# Swaps in a nanobody against an enterococcal DUF3850 protein

The starting design was a nanobody modeled against a DUF3850 domain-containing protein from Enterococcus faecalis, with CDR2, CDR3 and part of its framework lying across the target's strands, loops and a helix. The structures are all models, so read every effect on binding as a prediction rather than a measurement.

Target sequence: MAYWFEDNFEELDWELGGVLINAFNTNRSERSDFQDWLVDTTNYPIETLIRMKLFGYEVEKEPAIHELKILPEYFEAVVSGDKRFEIRKNDRNYKKGDILRLNEYQEGQYTGDVHVAEITYITDYAQQDGYVVLGIK

Starting nanobody: QVQLQESGGGLVQAGGSLRLSCAASGSINGINTMGWYRQAPGKLRELVAAIFNEEITNYADSVKGRFTISRDNAKNTVYLQMNSLKAEDTAVYYCNAMLLKEDLHEPYWGQGTQVTVSS

Co-folded model of the target and the binder:
């Protein structure tokens, strides 16, 4: 669906009404997949297209995975769910929804334990230059 | 290079209150996060509360609503106000300071202060 929308989005850069009228006036056997989607009101096509045009088109993307090192005492706090944040240098283009793989690391070696967490929010408010706070769950 | 001095522990009855203090000194530039961990006998050290930049706090679920962390950056001191204390709060409380590094952040720990809650 997102890929299909991307292919058709530039046609919507003109009048939405014209696109809708053309879909309804096309015989069912001759409609494109996009036109079939448009005429099915259970898809909420008018609302969906208006929201995309007003708020921007965004293709659903596979979340990025970031490998990070963490000391055992902080690792245990994250695994227990008590520590719900990570502070990191902003050198990896972190995004909300990305995945952190927190690799336990001690005395120059990985211990073999890994915790997987999802970034729930990002802020650099009142942080040292170049660092962000990553909320995690 | 960073020294952490804890104070304020002791014996208190259940339902009572204590206030812990931790003063940081030495090479304190780059300290971003201060907080409190605790360790009861036979248990792993667990996070109690953390504070970044005076404003952003994180509490363990077991202490939410009862404990309040605050920080005085002018004194490089973090406080833990502990109210409505329960027997399960009995532990050695350790001050923690986290010095930001590029890869692994560098932890500093205080010596610990005993908190004992009796019924």
């Amino acid at each position: 669906m997102a890929y299909w929308f991307e292919d058709n989005f530039e046609e919507l850069d003109w009048e939405l009404g014209g696109v809708l009228i053309n879909a309804f006036n096309t015989n069912r056997s001759e409609r494109s997949d996009f036109q079939d989607w448009l005429v099915d009101t259970t898809n909420y096509p008018i609302e969906t297209l208006i929201r995309m045009k007003l708020f921007g088109y965004e293709v659903e993307k596979e979340p990025a995975i970031h490998e990070l090192k963490i000391l055992p005492e902080y690792f245990e706090a994250v695994v227990s769910g008590d520590k719900r944040f990570e502070i990191r240098k902003n050198d990896r283009n972190y995004k909300k929804g990305d995945i952190l793989r927190l690799n336990e690391y001690q005395e120059g070696q990985y211990t073999g334990d890994v915790h997987v967490a999802e970034i729930t929010y990002i802020t650099d408010y009142a942080q040292q230059d170049g660092y962000v706070v990553l909320g995690i769950k | 290079q960073v020294q952490l001095q804890e104070s304020g522990g002791g014996l208190v009855q259940a339902g009572g209150s204590l206030r812990l203090s931790c003063a940081a000194s030495g090479s304190i530039n780059g300290i971003n996060t201060m907080g409190w961990y605790r360790q009861a006998p036979g248990k792993l050290r667990e996070l109690v509360a953390a504070i970044f930049n005076e404003e952003i706090t994180n509490y363990a679920d077991s202490v939410k609503g009862r404990f309040t962390i605050s920080r005085d950056n002018a004194k490089n001191t973090v406080y833990l106000q502990m109210n409505s204390l329960k027997a399960e709060d009995t532990a050695v409380y350790y001050c923690n300071a986290m010095l930001l590094k590029e890869d692994l952040h560098e932890p500093y720990w205080g010596q610990g202060t005993q908190v004992t809650v009796s019924s």

Numbering is sequential along each chain, with no antibody scheme applied. In the binder's CDR2, Ala50, Phe52 and Asn58 gathered around the target's Phe85. In CDR3, Asn96 and Met98 met the target's Tyr74, Asp103 formed a salt bridge with its Lys69, and Leu104 nestled against its Lys69, Ile70, Leu71 and Tyr105. CDR1 reached the target loop carrying Gln127 and Gln128.

## G30S and K101L

The G30S, K101L mutant was predicted to lose affinity. In CDR1, the backbone of Gly30 had hydrogen-bonded to the target's Gln128, while Lys101 in CDR3 only grazed the target's Tyr131. The mutant gave no reliable pose. Serine may have restricted a backbone that needed glycine's freedom, but the two swaps could not be separated, and the starting design remained the current lead.

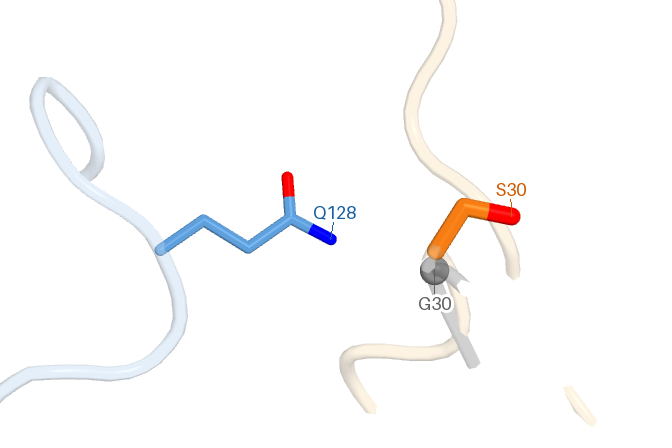
G30S near the target's Gln128, with the old side chain gray, the new one orange and target residues blue. Here and below, any dashes link polar atoms that lie close in one sampled model; the text goes by what most predictions agree on, which may be fewer bonds.

## E55K

E55K was probably a neutral change for predicted binding. Glu55 in CDR2 had lain against the target's Tyr125 and hydrogen-bonded to it, whereas lysine just brushed the ring. That bond therefore seemed to contribute little, and the position tolerated either charge. The swap was not kept.

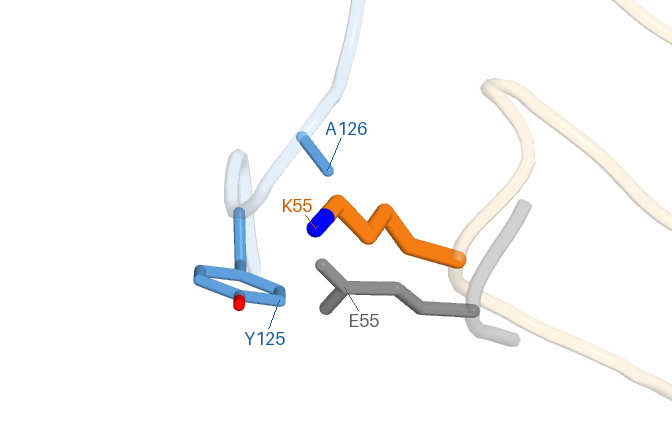
E55K beside the target's Tyr125 and Ala126.

## I31N

Given I31N, predicted binding to the target rose. Ile31 in CDR1 had scarcely reached the target's Gln128, but asparagine settled against its Asp129. Elsewhere, the binder's Ile56 picked up the target's Phe85, while Asn32 lost its hydrogen bond to the target's Gln127 and Leu100 came off Gln128. A small amide plausibly suited this polar loop better than a hydrocarbon did. This mutant became the current lead.

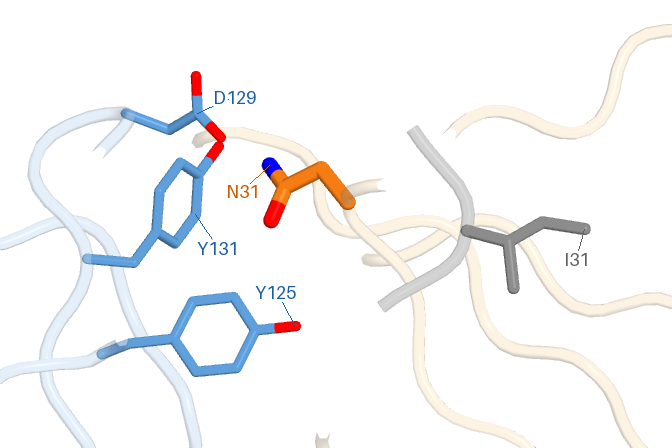
I31N with the target's Tyr125, Asp129 and Tyr131, the old binder superimposed on the new pose.

## N53L and N96G

With N53L and N96G installed, the nanobody was expected to be a far inferior binder. In the current lead, Asn53 of CDR2 made only glancing contact with the target's Tyr125, but Asn96 of CDR3 both packed against Tyr74 and hydrogen-bonded to it. No trustworthy pose emerged. Glycine can supply neither side-chain interaction, which made it the likelier culprit, though leucine could not be cleared. Both swaps were dropped.

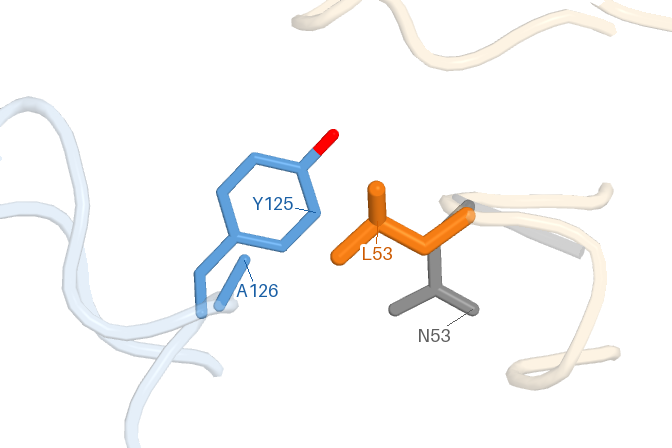
N53L near the target's Tyr125 and Ala126, the mutant overlaid on the earlier design's pose.

## F52P

In the presence of F52P, modeled binding appeared greatly enhanced. Proline touched the same target residues as phenylalanine had, Phe85 and Ile87. The binder's Ala50 regained the contact with Phe85 it had made at the start, and Ile56 gave its own up. Those shifts hardly explained so large a gain. Perhaps the compact ring fitted the hydrophobic strand more snugly, or stiffened CDR2 in a useful shape. This mutant took over as the current lead.

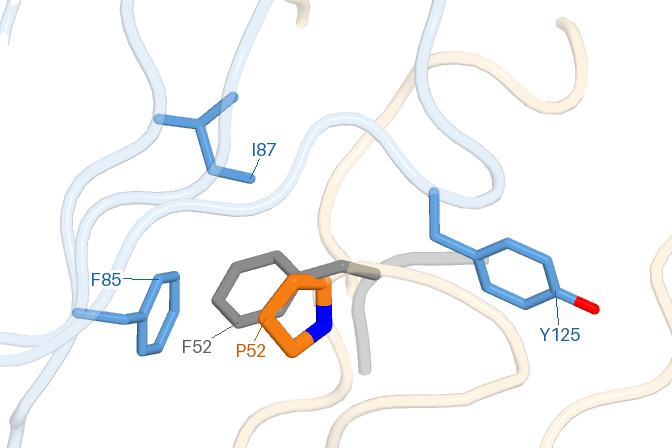
F52P with the target's Phe85, Ile87 and Tyr125.

## M98E and E106F

The M98E, E106F mutant gained affinity in the prediction. Both swaps lay in CDR3. Glu98 preserved methionine's packing against the target's Tyr74 and added a salt bridge to Lys83. Glu106 had found no consistent partner, whereas Phe106 rested on the target's Leu71.

The surroundings adjusted too. The binder's His105 now packed against the target's Tyr74 and Ile87, and Pro107 against Glu73. In exchange, the binder's Tyr37, Leu100 and Glu102 stopped packing against Tyr74, Ile87 and Lys89, respectively. An acid facing lysine and an aromatic ring covering leucine both made chemical sense, but neither could be credited alone. The pair went forward in the current lead.

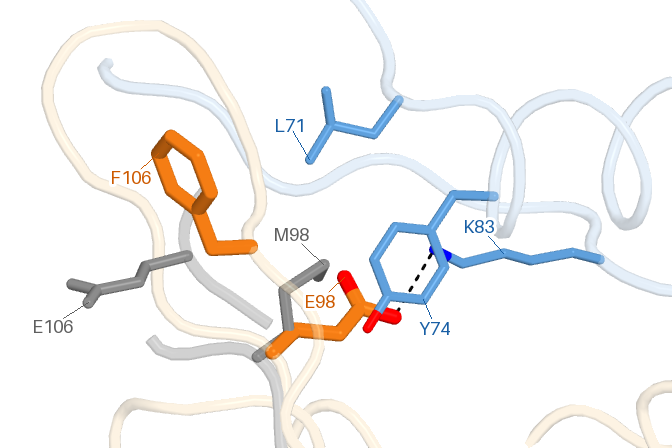
M98E and E106F with the target's Leu71, Tyr74 and Lys83.

## A50S and P107L

The combination of A50S and P107L was scored by the modeling as probably a much worse binder. Ala50 in CDR2 had sat against the target's Phe85, and Pro107 in CDR3 against Glu73 and Tyr74 on the helix. The mutant could not be placed with confidence. Serine brought a hydroxyl to a nonpolar contact, and leucine removed proline's backbone constraint, so either might have been responsible. Neither was retained.

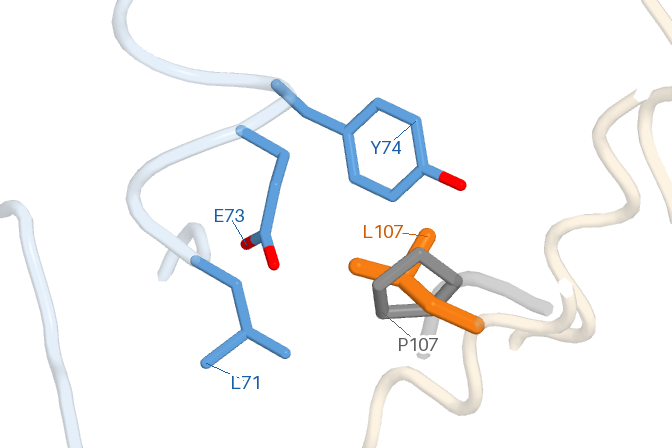
P107L near the target's Leu71, Glu73 and Tyr74, the mutant overlaid on the earlier design's pose.

## N31L and D103K

Given N31L and D103K, computed binding dropped steeply. By this stage the binder's Asn31 rested against the target's Gln128. Asp103 held its salt bridge to the target's Lys69 and a backbone hydrogen bond to Arg88. The models offered no convincing pose for the mutant. Lysine in this basic patch presumably turned attraction into repulsion, while leucine returned a hydrocarbon to position 31, where isoleucine had fared worse than asparagine. Their shares of the loss were unknown, and the current lead stood.

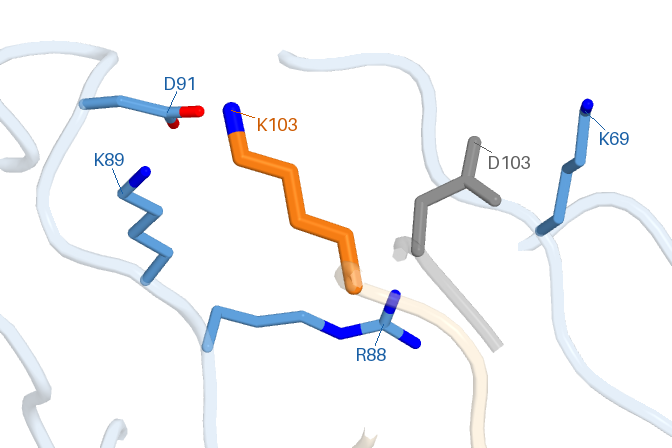
D103K among the target's Lys69, Arg88, Lys89 and Asp91, the mutant overlaid on the earlier design's pose.

## I56L and P107E

With I56L and P107E installed, the binder was predicted to be markedly inferior. Ile56 in CDR2 had come to pack against the target's Val133, and Pro107 lay on Glu73 and Tyr74. The pose again became uncertain. Leucine changed the shape of a hydrophobic contact, and glutamate put a negative charge near the target's Glu73. Both mutants lacking Pro107 had fared badly, hinting that the ring mattered, but each carried a second swap. This pair was discarded.

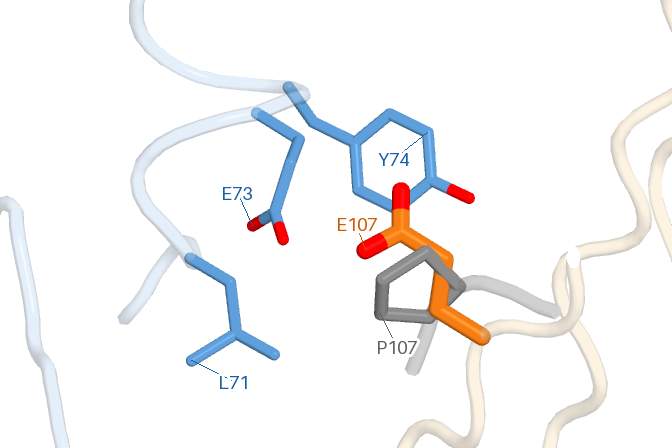
P107E near the target's Leu71, Glu73 and Tyr74, the mutant overlaid on the earlier design's pose.

## N96R

In the presence of N96R, predicted binding appeared sharply diminished. This swap tested the CDR3 asparagine by itself, and no dependable pose remained to show what replaced its hydrogen bond and packing with the target's Tyr74. Arginine can donate hydrogen bonds too, but it was probably too long for a site that fitted a short amide. Asn96 stayed.

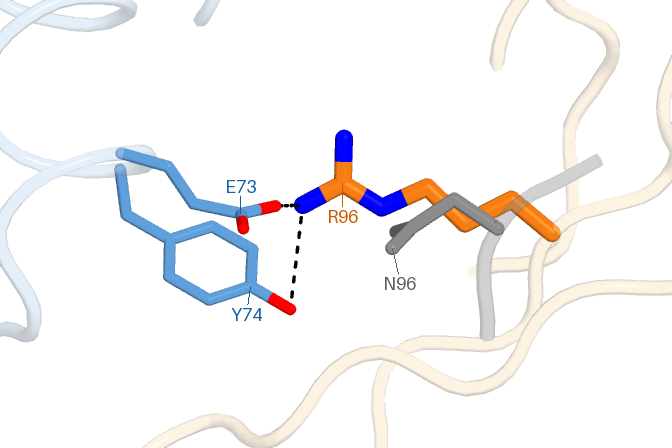
N96R beside the target's Glu73 and Tyr74.

## E98I

The E98I mutant was expected to lose a great deal of affinity. Glu98 had packed against the target's Tyr74 while pairing with Lys83, and with isoleucine the binding mode was left unresolved. Losing the salt bridge was probably only part of the story, since earlier designs had docked with uncharged methionine here. Methionine and glutamate are both flexible and unbranched near the backbone, so isoleucine's β-branch may have fitted poorly. The current lead kept Glu98.

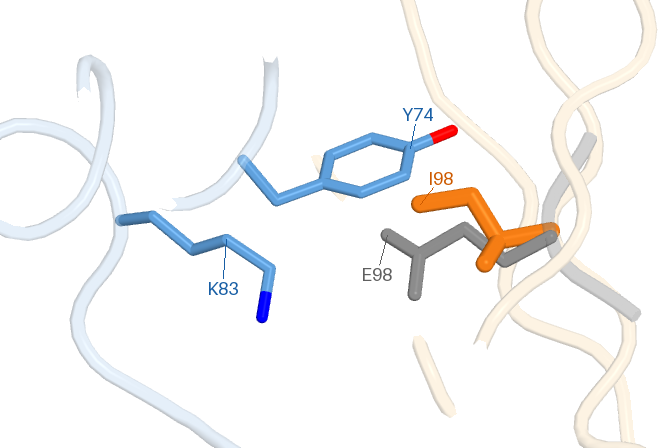
E98I with the target's Tyr74 and Lys83.

## Y59H

Y59H read as a probably neutral change in the predictions. This CDR2 residue hydrogen-bonded to the target's Arg84 through its backbone, and histidine did the same. The side chain seemed to matter little to the interface, and tyrosine was left in place.

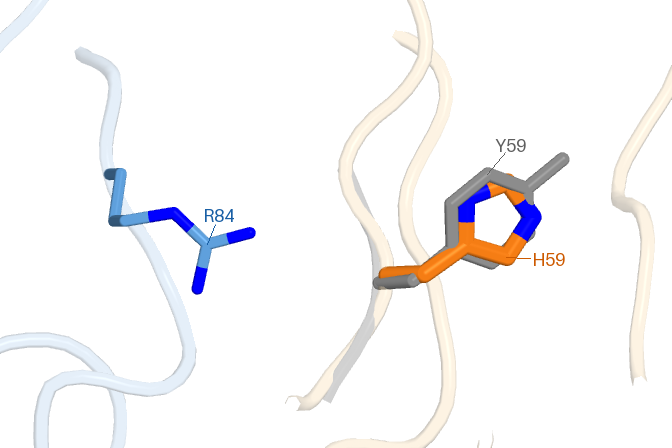
Y59H near the target's Arg84.

## I56T

Given I56T, modeled binding fell heavily. Ile56 had packed against the target's Val133, whereas threonine held no lasting contact with the target. Threonine keeps the β-branch but is shorter and polar, which suggested a need for hydrophobic reach. Leucine had also appeared in a poorly performing mutant, so shape might matter as well, although P107E confounded that comparison. Ile56 was retained.

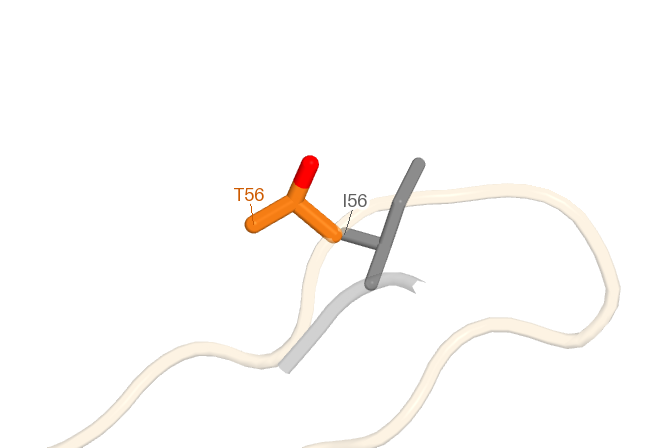
I56T, the old binder superimposed on the new pose, with no target residue close enough to draw.

## T33V

With T33V installed, the nanobody was predicted to be a roughly equivalent binder. Thr33 in CDR1 leaned on the target's Phe85, and valine kept that contact while also reaching Ile87. The two side chains are nearly the same shape, and trading hydroxyl for methyl apparently bought little. The current lead was unchanged.

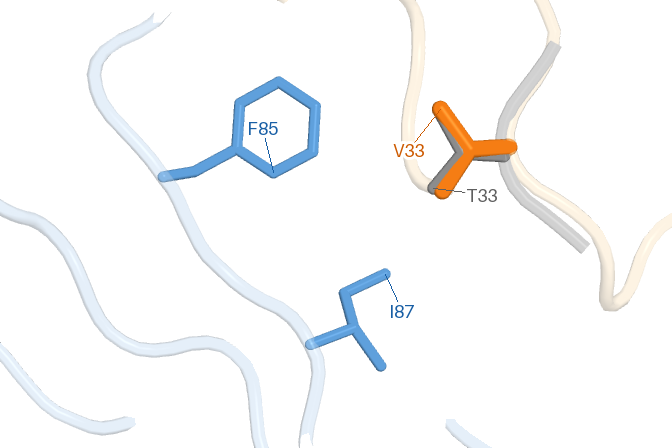
T33V against the target's Phe85 and Ile87.

## N96F

In the presence of N96F, computed binding looked much weaker. Phenylalanine lacked asparagine's hydrogen bond to the target's Tyr74 and only skimmed that residue. The binder's Tyr37 gained a hydrogen bond to the backbone of the target's Glu73, but Glu98 lost its salt bridge to Lys83. The bulky ring seemed to disturb its neighbors without packing well itself. Together with the glycine and arginine mutants, this pointed to a site needing both asparagine's size and its polarity. The swap was rejected.

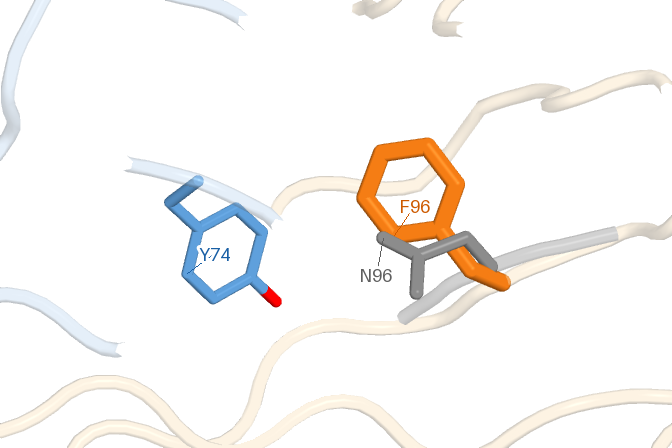
N96F beside the target's Tyr74.

## What this target wants from a binder

The best design carried I31N, F52P, M98E and E106F. It was predicted to bind far better than the start, with a confidently modeled interface.

Final nanobody: QVQLQESGGGLVQAGGSLRLSCAASGSINGNNTMGWYRQAPGKLRELVAAIPNEEITNYADSVKGRFTISRDNAKNTVYLQMNSLKAEDTAVYYCNAELLKEDLHFPYWGQGTQVTVSS

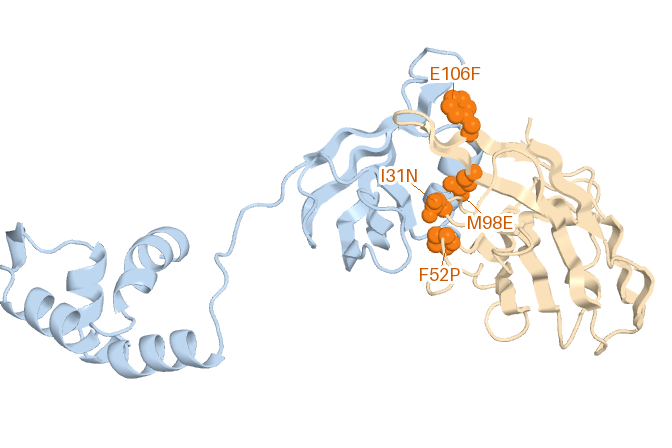
The whole final complex, with the target pale blue, the binder pale orange and side chains that differ from the start as orange spheres.

On the target's Phe85 and Ile87 strand, the predictions favored compact, largely nonpolar binder residues: Pro52 most clearly, with Ala50 and either threonine or valine at 33. They also favored isoleucine at 56 against the target's Val133, and a polar asparagine at 31 by the Gln128 loop.

At the target's Tyr74, they favored the short amide of Asn96, next to a flexible Glu98 that could reach Lys83. Phe106 covered the target's Leu71, Pro107 lay on the helix, and Asp103 met the basic patch at Lys69, though support for these came only from paired swaps. The binder's Asn58, Leu104 and His105 kept their contacts but were never varied. Positions 55 and 59 tolerated the swaps tried.

The predictions argued most directly against bulk at 96, isoleucine at 98 and a short polar residue at 56. Less certainly, they discouraged a positive charge at 103 and the removal of Pro107.